Mutations in a minibinder against a Phytophthora fragariae RXLR effector

The target is a WY-domain RXLR effector protein from Phytophthora fragariae, or possibly one domain of it.

Target sequence: MKLDPHKSDDVILSVLKPHYSDEKLAQMLSLGYGHNDEIAAKLTKAALKKWLGERKSADDVFDFVLKQYRESVFEMRDLNTWVSYVMMLDKVDPYKTMLTVLQNRFDAAALRTMLDNAETVGSTKVLAQKLNELRLSQ

Starting binder sequence: MTLSELIKKLIKQMKLLERFIDFVREIEEERRRRRYGPPDDDDDADEIIEENARRLKFYFDELEIIIQAIEAALEEEEEDD

The predicted pose of the binder on its target:
Amino acid sequence: MKLDPHKSDDVILSVLKPHYSDEKLAQMLSLGYGHNDEIAAKLTKAALKKWLGERKSADDVFDFVLKQYRESVFEMRDLNTWVSYVMMLDKVDPYKTMLTVLQNRFDAAALRTMLDNAETVGSTKVLAQKLNELRLSQ
Amino acid sequence: MTLSELIKKLIKQMKLLERFIDFVREIEEERRRRRYGPPDDDDDADEIIEENARRLKFYFDELEIIIQAIEAALEEEEEDD
Repeated sequence: MKLDPHKSDDVILSVLKPHYSDEKLAQMLSLGYGHNDEIAAKLTKAALKKWLGERKSADDVFDFVLKQYRESVFEMRDLNTWVSYVMMLDKVDPYKTMLTVLQNRFDAAALRTMLDNAETVGSTKVLAQKLNELRLSQ
Repeated sequence: MTLSELIKKLIKQMKLLERFIDFVREIEEERRRRRYGPPDDDDDADEIIEENARRLKFYFDELEIIIQAIEAALEEEEEDD
């Protein structure tokens, strides 16, 4: 029988809990990408599992992962960690949840500029279009 | 190496990495505040940043090795049954 990947995730999780605050965990993930993407992705999977089990909000995880970037959020690879978390957390309306989190943190002019710029970048184009569509329909 | 010994090794490596991340973040925060301090026109600052990047890669590569060994040890326990 093949090893269940969830067992190694559980081992990683058990070590992360006592040694890393959520903010330090997010910092570790950020620094891992670009140096060893394979292990960074594995650690990210464990982190998402930890936060989901602890019932962290979309706001909590945004603050752990993205708050330091201020208005540059959509330019950072770490955006994908938060987007993945919201997709896991909210199966009904994840884009509305994302928009609400962003609107609580950025004024309307700043958010418009951030999303308009993100629409011009292939990796964030679809996400930004969905968020702009929702924003403009309010 | 036993699974228990590998887990202890992972814990030790995670603690070392946590301390090094604090060090790297202090350097990065100091560079962001530089508009209020002396400008950094010394090539030594760039060499320190590059050395820290190499050390970060080393730490993450070591974590990968340890985690791969744990995964292999877990797989062997399944096959021995």

All structures and outcomes here are computational predictions, untested by experiment.

Design 1 makes M14L in the binder's first helix, where methionine contacts target V15, L16, Y20 and M28. Basically, the mutation leaves predicted binding where it was. Leucine loses M28 but keeps the other contacts and a backbone hydrogen bond to Y20, which apparently suffices. The starting binder remains the parent, the best design so far.

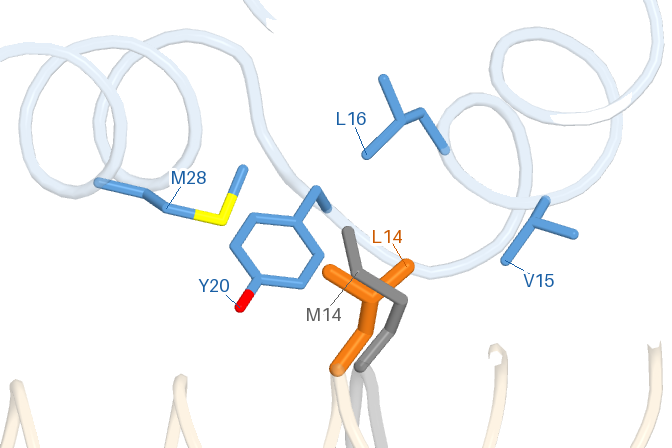
M14L is shown with target V15, L16, Y20 and M28, with the old side chain gray, the new one orange and target residues blue. These views use one predicted model apiece and draw its polar contacts as dashes; only those that persist from model to model count as bonds in the text.

Design 2 combines L56A, F60Y, L63G and E75Q in the second helix. F60 lies against target M28, L31, G32 and I39, L56 against L31 and H35, and E75 against L3, while L63 grazes I39 and L43. With these mutations, the binder is predicted to grip far worse. No reliable pose emerges. Burying a hydroxyl, trimming leucines and placing glycine in a helix could each contribute.

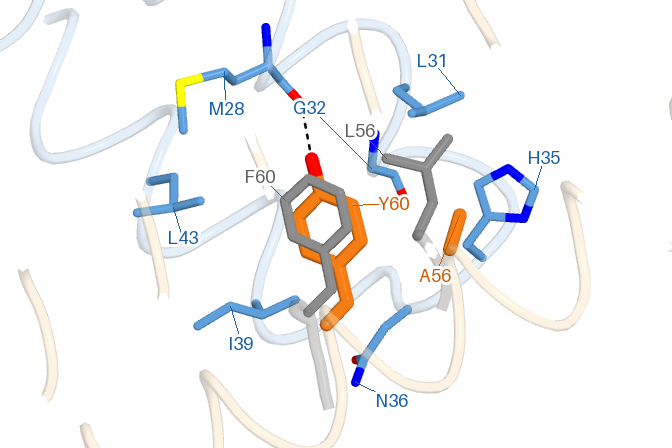
F60Y and L56A are shown with target M28, L31, G32, H35, N36, I39 and L43.

Design 3 carries L10E, R25K, E64K and L74I. In the parent, L10 touches target V15, R25 touches Q27, E64 hydrogen-bonds to N36 near E38, and L74 rests on K7 and S8. If these are introduced, the target is expected to find the binder a much looser partner. K64 gains a salt bridge to target E38 but gives up the N36 bond, and I74 loses S8. E10 places a charge against nonpolar V15, another possible cost.

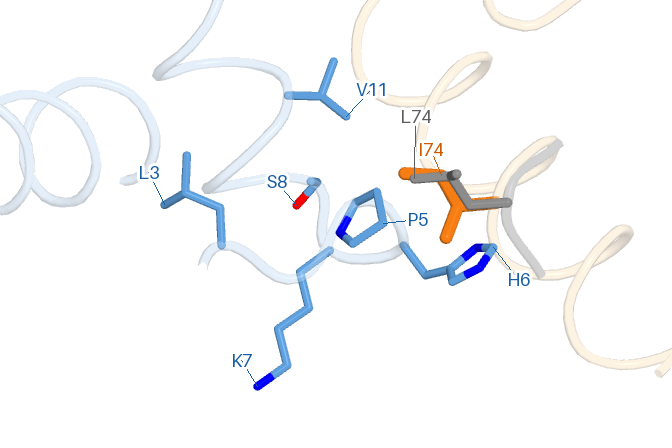
L74I is shown with target L3, P5, H6, K7, S8 and V11.

Design 4 introduces L10M, A53G, L56Q and F60I. L10 meets target V15, A53 skims H35, and L56 and F60 cover the patch around L31. The binder bearing them is predicted to stick far worse than the parent. Its placement is uncertain, perhaps because a polar residue and a smaller side chain cover that patch poorly.

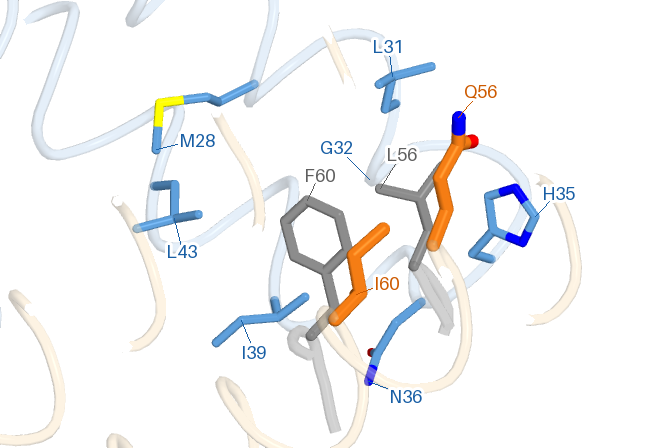
F60I and L56Q are shown with target M28, L31, G32, H35, N36, I39 and L43.

Design 5 makes I7Y in the first helix, where isoleucine sits on target V11. The mutation pushes predicted binding downward. Tyrosine still touches V11, and the backbone bond to target Y20 passes from binder E18 to K15. The larger ring may nudge the helix, though the contacts offer no clear explanation.

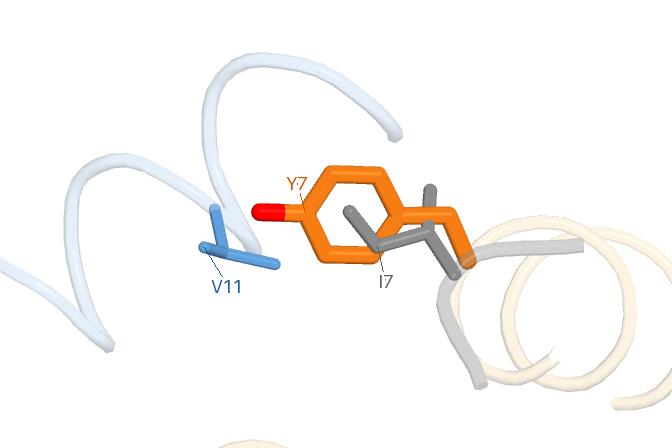
I7Y is shown with target V11.

Design 6 combines E18K, I21Y, K57V and E78G. E18 contacts target Y20 and K24, I21 contacts M28 and L31, K57 brushes H35, and E78 pairs with K7. With these mutations, the modelled grip is far worse. Y21 hydrogen-bonds to target Q27 and D78, but the binder shifts, losing the K7 salt bridge and contacts made by its M14, R25 and L56. The bulky ring may displace the helix, and K18 may be repelled by target K24.

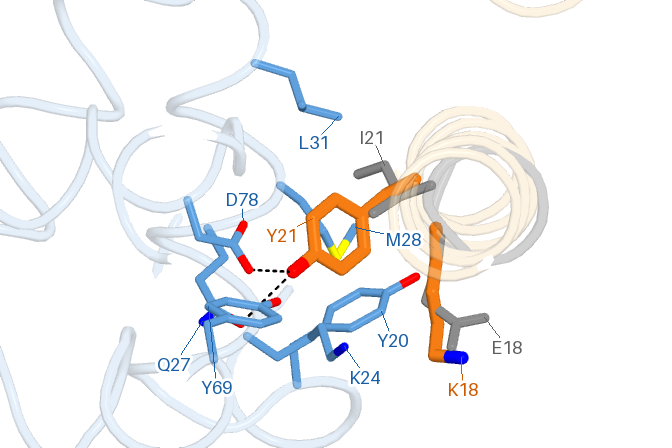
I21Y and E18K are shown with target Y20, K24, Q27, M28, L31, Y69 and D78, with the old binder laid onto the new pose.

Design 7 makes L63A, at a leucine that only grazes target I39 and L43. With alanine here, the target is expected to find the binder an essentially unchanged partner. Binder F60 now reaches L43, while I67 loses target K42 and E71 loses its bond to S8. The leucine appears dispensable, but the parent is retained.

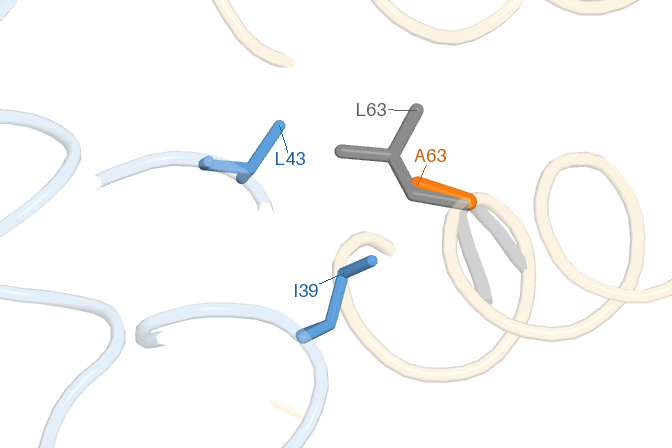
L63A is shown with target I39 and L43.

Design 8 makes D61Y, replacing an aspartate that hydrogen-bonds to N36 in a target loop. The binder bearing it is predicted to stick worse than the parent. Tyrosine finds no stable contact, and packing along the binder's first helix rearranges. Losing the N36 bond is the likely cost.

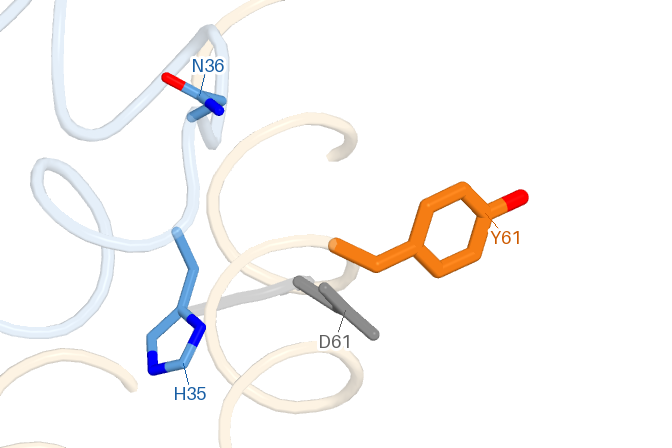
D61Y is shown with target H35 and N36.

Design 9 makes E64P, where glutamate bonds to target N36 and lies against I39. Basically, this drives predicted binding far downward. Proline keeps I39 but loses the N36 bond, and it probably also strains the second helix.

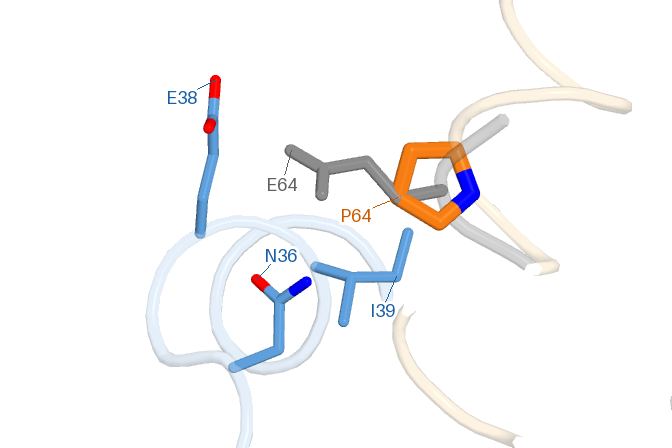
E64P is shown with target N36, E38 and I39.

Design 10 carries L10F, I21L, F60S and I70M. L10 and I70 touch target V15 and V11, respectively, while I21 and F60 share M28 and L31. With these mutations, the binder is computed to grip far worse. The model cannot place it reliably. Small, polar serine would leave a hydrophobic patch uncovered, although its effect is not isolated.

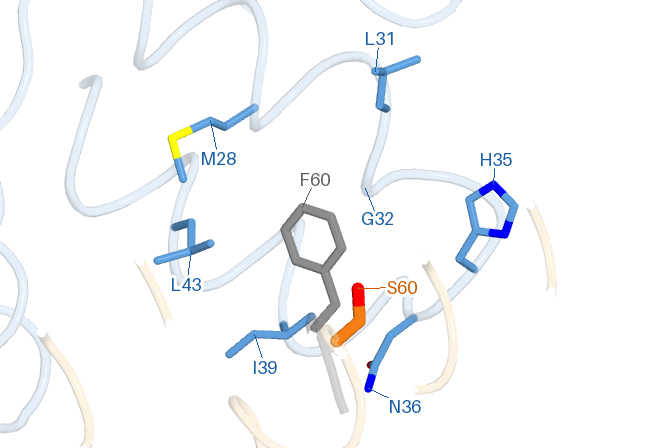
F60S is shown with target M28, L31, G32, H35, N36, I39 and L43.

Design 11 introduces L10I, L17F, E18M and E75Q. L10 contacts target V15, L17 contacts M28, E18 contacts Y20 and K24, and E75 contacts L3. If these are engineered in, the target is expected to find a much looser partner. Most packing persists and M18 adds target M28, but binder positions 14 and 18 both lose their backbone bonds to Y20. Those losses, and removal of the acid beside K24, may be responsible.

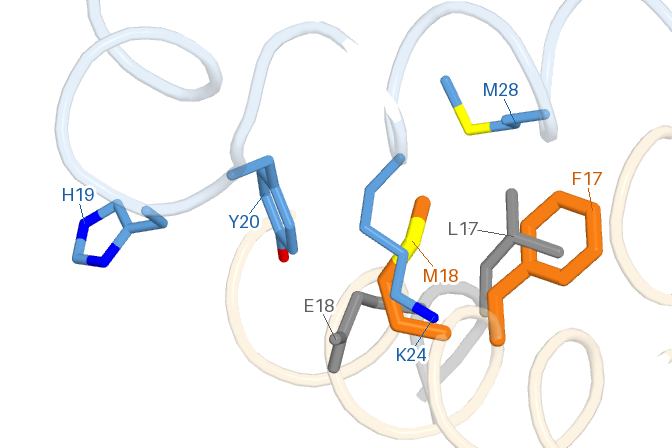
E18M and L17F are shown with target H19, Y20, K24 and M28.

Design 12 combines E18D, R25M, L63A and E64D. E18 meets target Y20 and K24, R25 meets Q27, L63 skims I39 and L43, and E64 bonds to N36. The binder bearing them is predicted to stick better than the parent. D18 and D64 keep their hydrogen bonds and add salt bridges to target K24 and K42, respectively, while M25 extends onto nonpolar L31. L63A alone makes little difference, so the gain probably involves the others, in unknown shares. This design becomes the parent.

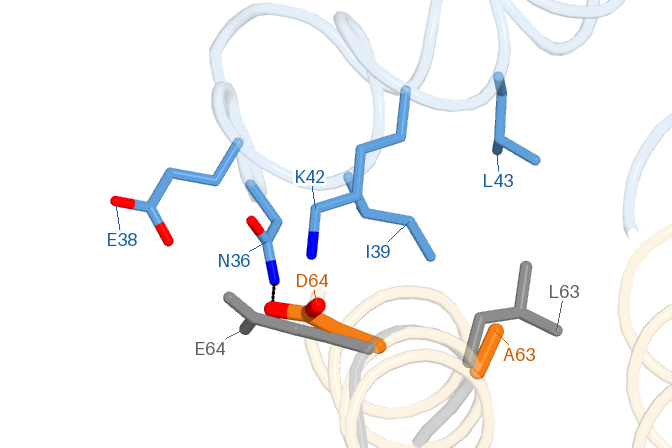
E64D and L63A are shown with target N36, E38, I39, K42 and L43.

Design 13 makes E77K near the end of the binder, where glutamate hardly reaches target H6. Basically, predicted binding stays level. Lysine settles against H6, but this peripheral contact seems to add little, and the mutation is not kept.

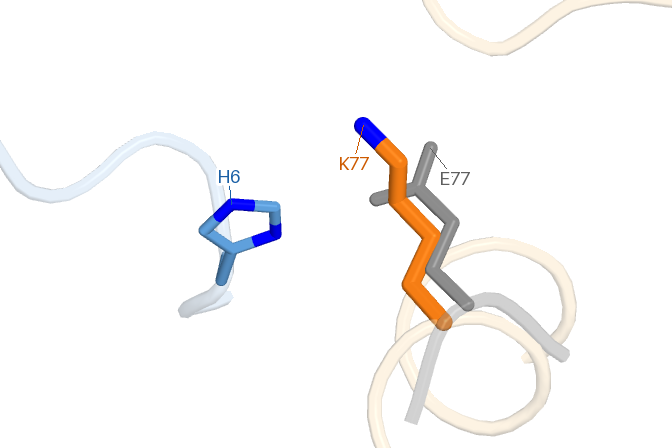
E77K is shown with target H6.

Design 14 makes I67V in the second helix, where isoleucine rests on target I12 and I39. With valine, the binder is predicted to grip better. Both contacts remain, and binder D64 and L74 gain packing against target N36 and K7, respectively, although D64 loses its K42 salt bridge. The smaller side chain may let the helix seat more closely. This design is the new parent.

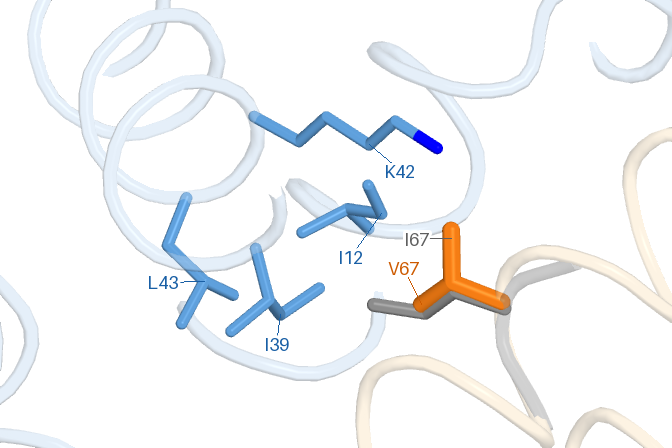
I67V is shown with target I12, I39, K42 and L43.

Design 15 carries A53G, F60N, A63K and L74K. A53 and A63 lightly touch target H35 and I39, respectively, F60 covers M28, L31, G32, I39 and L43, and L74 lies along H6, K7 and S8. With these in place, the target is expected to find a far looser partner. No dependable pose results, plausibly because polar and charged groups now face hydrophobic surface.

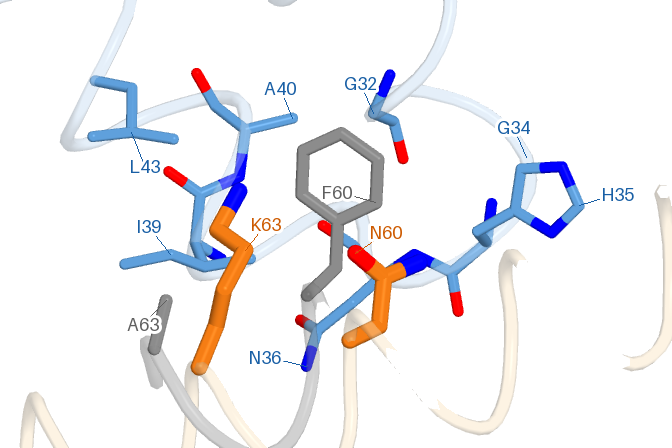
F60N and A63K are shown with target G32, G34, H35, N36, I39, A40 and L43, with the variant laid onto the earlier design's pose.

Design 16 makes Q68N, at a glutamine in marginal contact with target K42. The binder bearing it is predicted to stick about as well as the parent. Asparagine hydrogen-bonds to K42, perhaps gaining little over the water it displaces, and the parent stands.

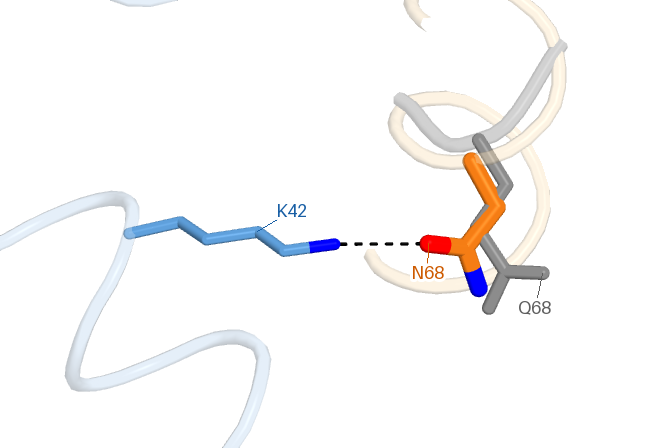
Q68N is shown with target K42.

The best design overall is design 14, which carries E18D, R25M, L63A, E64D and I67V. It is predicted to bind better than the starting binder, with a confidently modelled interface.

Final binder sequence: MTLSELIKKLIKQMKLLDRFIDFVMEIEEERRRRRYGPPDDDDDADEIIEENARRLKFYFDEADIIVQAIEAALEEEEEDD

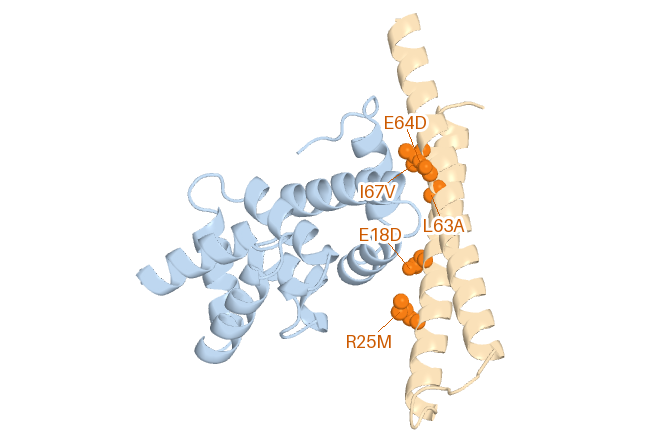
The final complex is shown with the target pale blue, the binder pale orange and the side chains that differ from the start as orange spheres.

The predictions favor a binder that covers the target's hydrophobic face with both helices. On the first, that means aliphatic side chains at 7, 10, 11, 17 and 21 along target V11, V15 and M28, with methionine or leucine at 14. On the second, they favor F60 over the patch between target M28 and L43, and valine over isoleucine at 67. Every design replacing F60 loses a reliable pose, though always alongside other mutations. Alanine suffices at 63.

Around this core, the predictions favor acids at binder 18 and 22 facing target K24, backbone bonds to Y20, and aspartates at 61 and 64 bonding to N36. Methionine suits 25, although support for M25, D18 and D64 comes from one combined design. Added contacts from 68 and 77 bring no clear gain. The predictions disfavor tyrosine at 7 or 61 and proline at 64 and, less certainly, polar or charged groups in the hydrophobic core.